The target is a Leptospira protein of the polyketide cyclase/dehydrase and lipid transport family, possibly a single domain of it. The site spans its C-terminal strand and the preceding loop, one face of a helix, and its N-terminal strand.

Target sequence: MITTTVTFLVSYSLDDAFRFVADFRNLVYWGDRISNISPIPSRNGSHFPVYELLYSFGPFRLKANYFAKEWIPNSRMIMEIHNSFIDQRDIYTFQTSSRGTKITFTNHSKLKYPYHFGEWAFASRIRERIYKEMRQLQNCLYRDGSSSPKHFQIIRI

Starting design, a 65-residue minibinder: GFELYARFVWPNGSVMEGIYPIDGDDEDEDAQLDAIYDMMVRYFNLSPEDQAELRRQLDDARRQR

The predicted pose of the binder on its target:
Amino acid sequence: MITTTVTFLVSYSLDDAFRFVADFRNLVYWGDRISNISPIPSRNGSHFPVYELLYSFGPFRLKANYFAKEWIPNSRMIMEIHNSFIDQRDIYTFQTSSRGTKITFTNHSKLKYPYHFGEWAFASRIRERIYKEMRQLQNCLYRDGSSSPKHFQIIRI
Amino acid sequence: GFELYARFVWPNGSVMEGIYPIDGDDEDEDAQLDAIYDMMVRYFNLSPEDQAELRRQLDDARRQR
């Protein structure tokens, strides 16, 4: 299983940041190669939201359902995708910060047979996708934030 | 294996930070660091000077004990 965790700050208030991210129709603005996303009815209408995604993977156009497994307004969401080659769990956590909102995103990805034999190569691609998406989400939630970094630090811990 | 902590700050006050687990043997580690370098250069809009500095910091982190 591959786990990727990113924490970042956005300038929006907690409520505004949560409402933007929790409306997964907005994935067309920050998701990687998402061509369409639509809410679909849950089976009994009282369950958490479900969205149908249309996205690209190489030459293929694919559908997936993005299921909510936990939904705590202004605090936390757990979303899942399950398909023939991968199971994914996305954990979104929101905390107030002095400068807006701190968002922590964790992706758990488990490759299915036979793709688990190339797990290291897929792990790199999955992490790349997640950092791209989180950078794009940060840009959506931080007006005029597309410039180069002014400072960065990489350290071993 | 080891872990990297990364922190990037933009002029508008944006901060992106995270922890990158580096797993496996030495060959896997080198390949993972190259992939991290390529991703950060591609998606974080780094100048050529910052690209060189990123490479230097990754190399330094790789060699720490």

All structures and outcomes here are computed, and none is measured in an assay. Below, positions belong to the binder, while residues named by letter and number belong to the target.

The binder's first strand pairs with the target backbone from K150 to I157. Its second strand and first helix lie against the target helix around Y131, and its second helix covers F152 and I154.

Trial 1 changes E to M at position 3, L to Q at position 46 and Q to N at position 64. The old residues touch I157, P149 and R156, respectively. The prediction is a large impairment. No reliable pose emerges, so contacts cannot explain it, though glutamine may suit the nonpolar ring of P149 poorly.

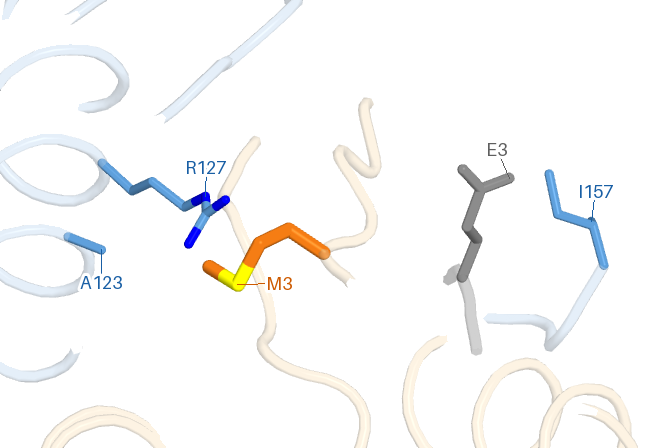
E to M at position 3, overlaid on the earlier pose, with the old side chain gray, the new one orange, and target A123, R127 and I157 blue. In every panel, a dashed line is a polar contact in that particular model; the text follows the consensus of the predictions, so the two can differ.

Trial 2 changes M to L at position 16, D to V at position 28 and L to F at position 46. The methionine rests on V6, M134 and R135, the aspartate grazes W120, and the leucine meets P149. The set appears to impair predicted binding, and the pose is uncertain. Positions 16 and 46 stay hydrophobic, so shape may matter there.

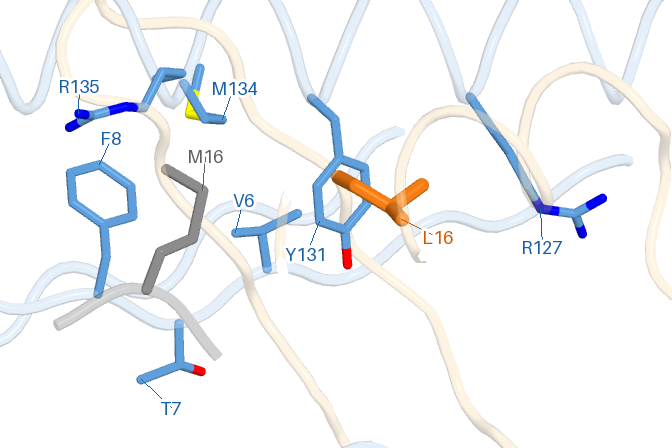
M to L at position 16, overlaid on the earlier pose near target V6, M134 and R135.

Trial 3 changes F to Q at position 2, R to E at position 7 and D to N at position 50, which contact R156, the Q153 backbone and F152, respectively. Predicted binding is about level with the start. The glutamine pairs with the I157 backbone and the asparagine hydrogen-bonds to S148 and P149, perhaps offsetting packing lost at I155 and I157. Position 7 keeps its backbone bond despite the charge reversal.

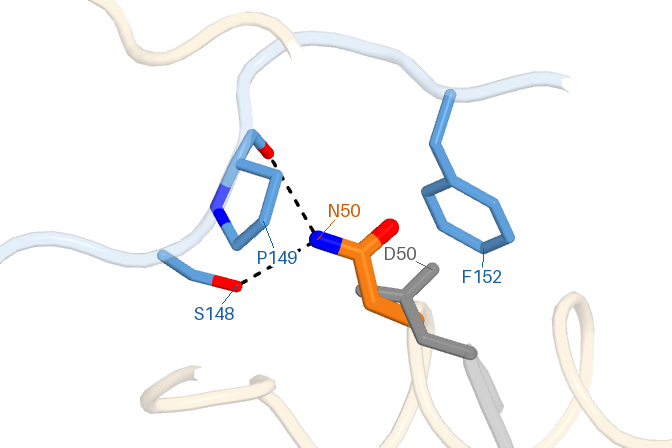
D to N at position 50, with target S148, P149 and F152.

Trial 4 changes R to P at position 7, F to Y at position 8 and A to G at position 61. The arginine pairs with Q153, the phenylalanine touches P149, F152 and I154, and the alanine's backbone bonds to R156. Impairment is predicted, with no dependable pose. Proline lacks a backbone NH and may disrupt strand pairing, though its effect is not isolated.

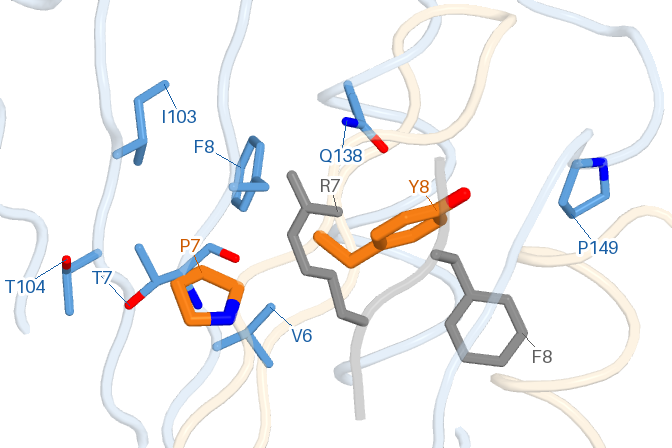
F to Y at position 8 and R to P at position 7, overlaid on the earlier pose near target Q138 and P149.

Trial 5 changes W to L at position 10, N to D at position 45 and Q to L at position 64. The tryptophan lies along S147 to P149, and the others bond to S148 and R156. These changes appear to weaken modelled binding. Placement is uncertain, but leucine may be too small to replace the indole against the loop.

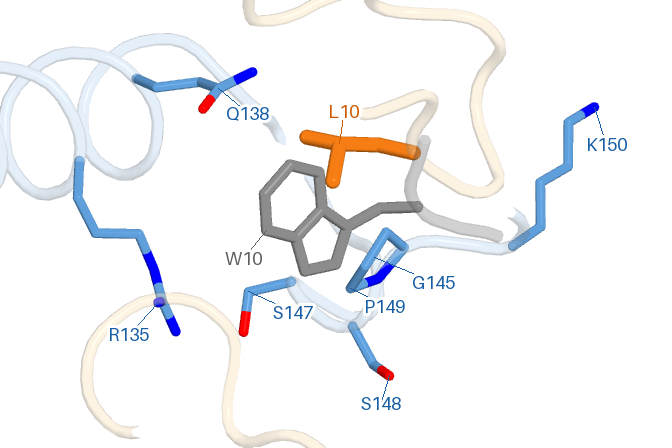
W to L at position 10, with target S147, S148 and P149.

Trial 6 changes N to K at position 45, E to K at position 53 and L to F at position 54. The asparagine bonds to S148, while the other two cover F152 and the leucine also reaches I154. Computed binding is roughly flat, so the start remains the best design so far. Both target side chains stay covered, suggesting some tolerance here, while the S148 contact fades.

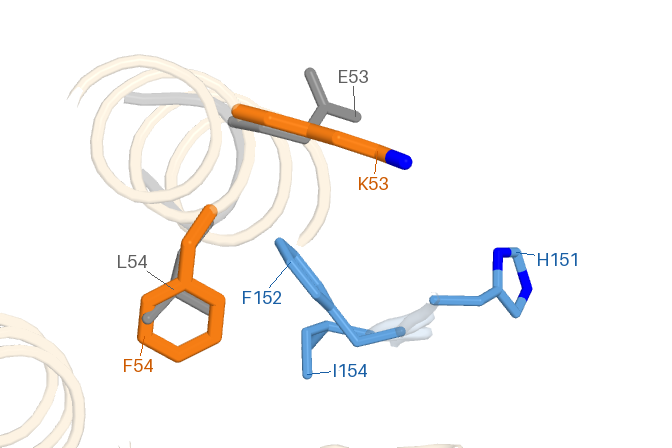
L to F at position 54 and E to K at position 53, with target H151, F152 and I154.

Trial 7 changes L to F at position 4, I to T at position 19 and F to L at position 44, which rest on I154, I157 and Y131, respectively. A large improvement is predicted, and all three carry forward. Positions 4 and 44 keep their partners, while the threonine only brushes T5 and I157. Elsewhere, contacts form with Q138, D144 and R127. Redistributing bulk may seat the binder better, but no single change can take the credit.

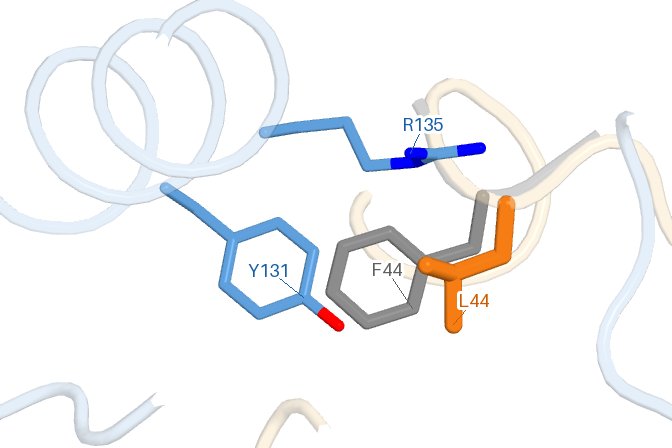
F to L at position 44, with target Y131 and R135.

Trial 8 changes W to Q at position 10, Y to R at position 43 and L to N at position 44. The tryptophan bridges the target's helix and loop, the tyrosine contacts E128, Y131, K132 and R135, and the leucine meets Y131. The set appears to impair predicted binding severely, leaving no trustworthy pose. Losing two aromatic rings and adding positive charge near K132 are plausible causes.

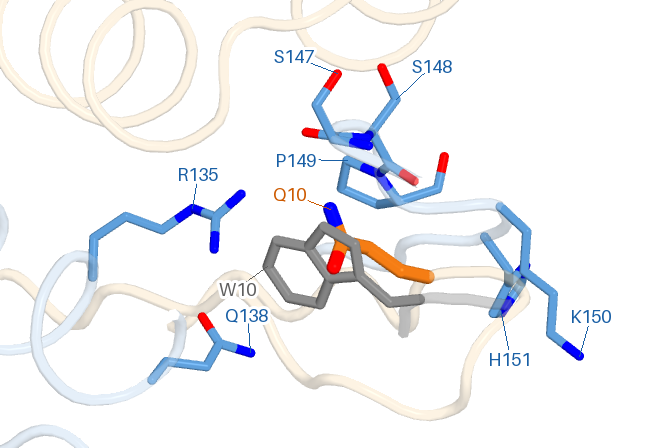
W to Q at position 10, overlaid on the earlier pose near target R135, Q138 and P149.

Trial 9 changes G to A at position 18, T to I at position 19 and Y to F at position 20. The first two skim T5, the threonine also skims I157, and the tyrosine rests on R127. Predicted binding falls below the best design so far. The isoleucine pairs with T5 and touches I157, and the phenylalanine meets Y131. Hydrogen bonds lost elsewhere, to D144 and R156, may outweigh these gains.

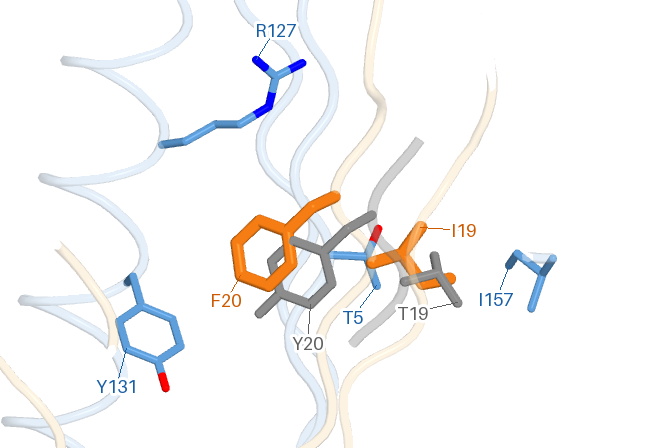
T to I at position 19 and Y to F at position 20, with target T5, R127, Y131 and I157.

Trial 10 changes M to Q at position 39, N to D at position 45 and Q to S at position 57. The methionine covers R127, E128 and Y131, the asparagine bonds to S147 and S148, and the glutamine holds F152 and I154. The computed result is a large impairment. Position 39 bonds to S124 but leaves R127 and Y131, the aspartate loses the S147 bond, and the serine merely touches I154. Reduced cover of the target's aromatic rings may be responsible.

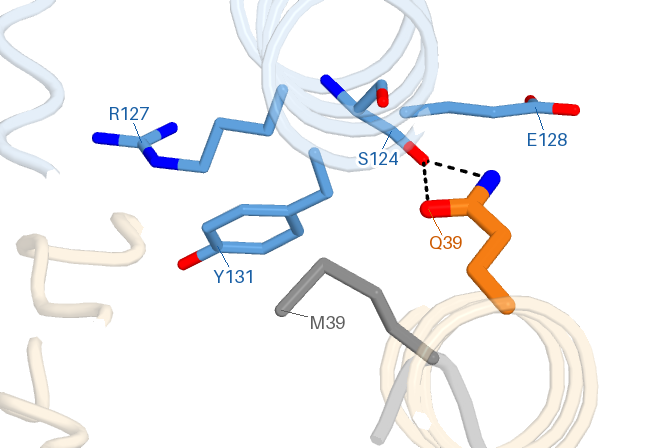
M to Q at position 39, with target S124, R127, E128 and Y131.

Trial 11 changes M to Q at position 16, D to N at position 23 and Y to M at position 43. The methionine sits among V6, Y131, M134 and R135, the aspartate has no steady partner, and the tyrosine bonds to E128. Modelled binding appears much weaker. The binder shifts, bringing position 16 near Y29 and position 43 onto F20, which suggests that it has lost an anchor.

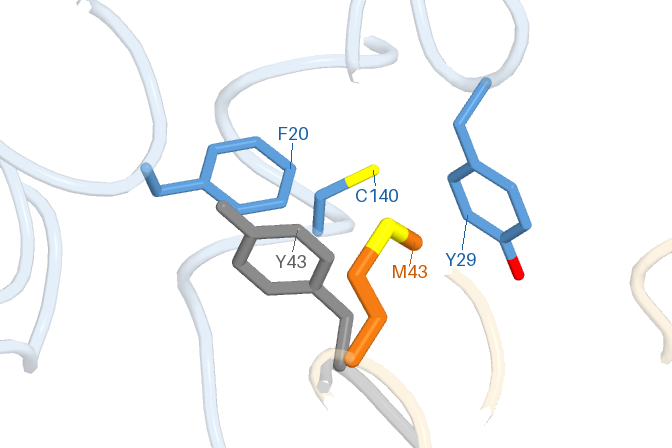
Y to M at position 43, with the old binder overlaid on the new pose near target F20, Y29 and C140.

Trial 12 changes E to D at position 53, L to M at position 54 and L to I at position 58, which together cover F152 and I154. Predicted binding drops sharply. Position 54 loses I154, and position 15 switches its backbone pairing from L9 to F8. Even conservative changes in this helix may disturb distant strand alignment.

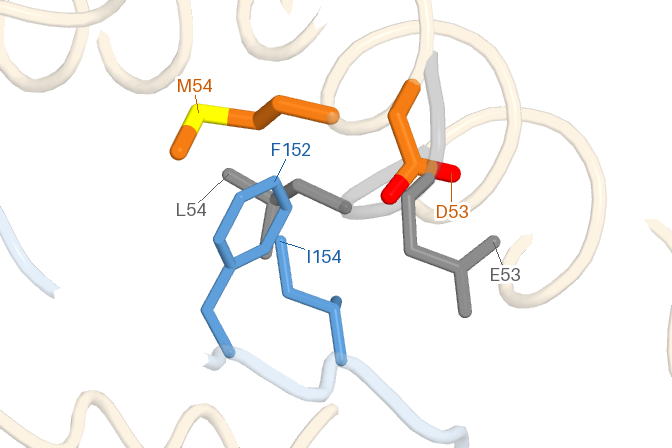
L to M at position 54 and E to D at position 53, with target F152 and I154.

Trial 13 changes Y to D at position 43, Q to R at position 51 and Q to R at position 64. The tyrosine spans E128 to R135, position 51 has no steady contact, and position 64 bonds to R156. A large impairment is predicted. The aspartate retains only K132, while contacts at the other two positions are unchanged, making the missing tyrosine the likeliest cause.

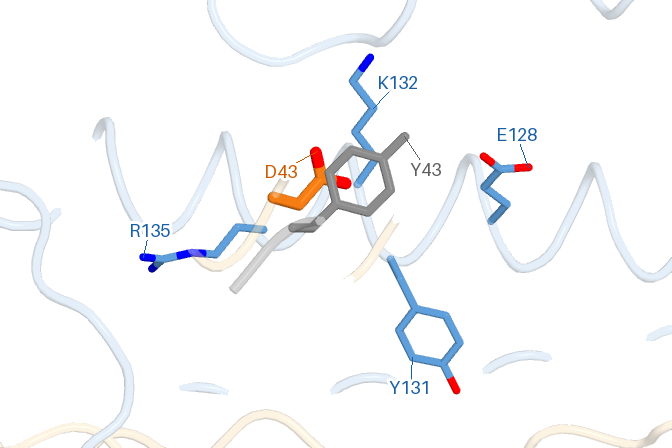
Y to D at position 43, with target E128, Y131, K132 and R135.

Trial 14 changes E to S at position 3, M to F at position 16 and E to R at position 53, which touch I157, the patch around M134, and F152, respectively. The set appears to weaken computed binding greatly, and the pose is unresolved. A rigid ring may fit poorly where flexible methionine lies.

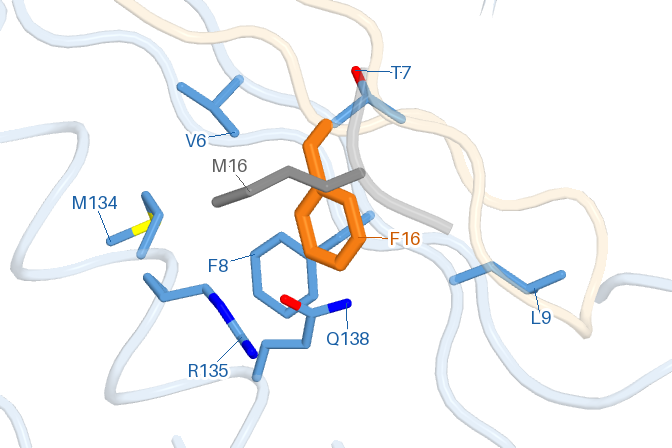
M to F at position 16, overlaid on the earlier pose near target V6, F8, M134 and R135.

Trial 15 changes A to M at position 35, R to Y at position 62 and R to E at position 63. The alanine grazes S124, position 62 bonds to R156 through its backbone, and position 63 brushes R156. Predicted binding is far below the best design so far. The methionine gains W120 and S124 and the tyrosine keeps the backbone bond, but other bonds to D144 and R156 disappear. The contacts do not readily explain so large a drop.

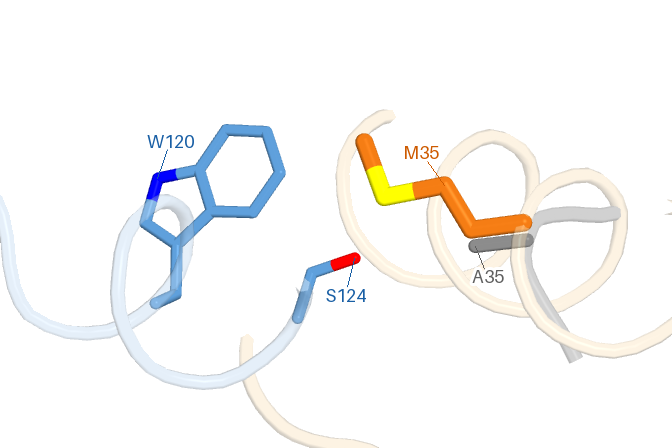
A to M at position 35, with target W120 and S124.

Trial 16 changes E to R at position 3, T to I at position 19 and L to N at position 44. The glutamate pairs with I157, the threonine skims T5 and I157, and the leucine rests on Y131. An improvement is predicted, and all three are kept. The arginine preserves the pairing, the isoleucine lies against I157, and the asparagine hydrogen-bonds to Y131 and R135, whose polar groups may favor an amide. The latter two changes also occur in trials 9 and 8, respectively, so accompanying changes seem to matter.

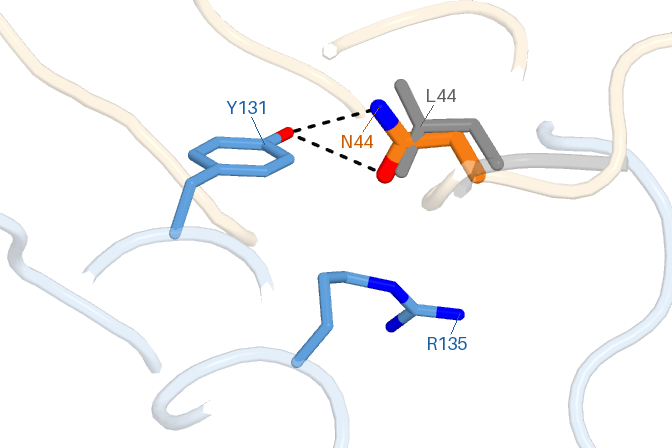
L to N at position 44, with target Y131 and R135.

The trial 16 design is the best overall, with a confidently modelled interface and predicted binding far better than the start. Its net changes are E to R at position 3, L to F at position 4 and F to N at position 44.

Final design: GFRFYARFVWPNGSVMEGIYPIDGDDEDEDAQLDAIYDMMVRYNNLSPEDQAELRRQLDDARRQR

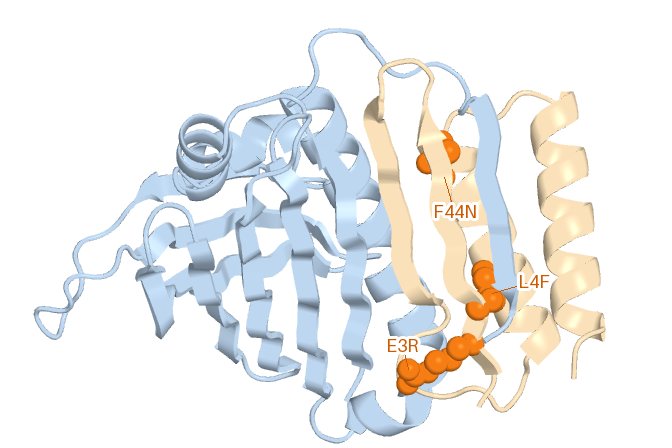
The final complex, with the target pale blue, the binder pale orange, and side chains that differ from the start as orange spheres.

The predictions favor a binder that pairs with both target strands: positions 3, 5, 7 and 9 along K150 to I157, and positions 15 and 17 along L9 and T7. Side-chain preferences are inferences, since every trial combines changes. Against the target helix, the predictions favor methionine at positions 16 and 39, tyrosine at 43 for both packing and a bond to E128, and asparagine or leucine at 44. Around P149 they favor tryptophan at position 10 and leucine at 46. Over F152 and I154 they favor phenylalanine at positions 4 and 8, leucine at 54 and 58, and a glutamine at 57 that reaches the target backbone. They argue against proline in the pairing strand, replacing methionine at position 16, removing the rings at 10 or 43, and trading nonpolar cover at 39 for a hydrogen bond.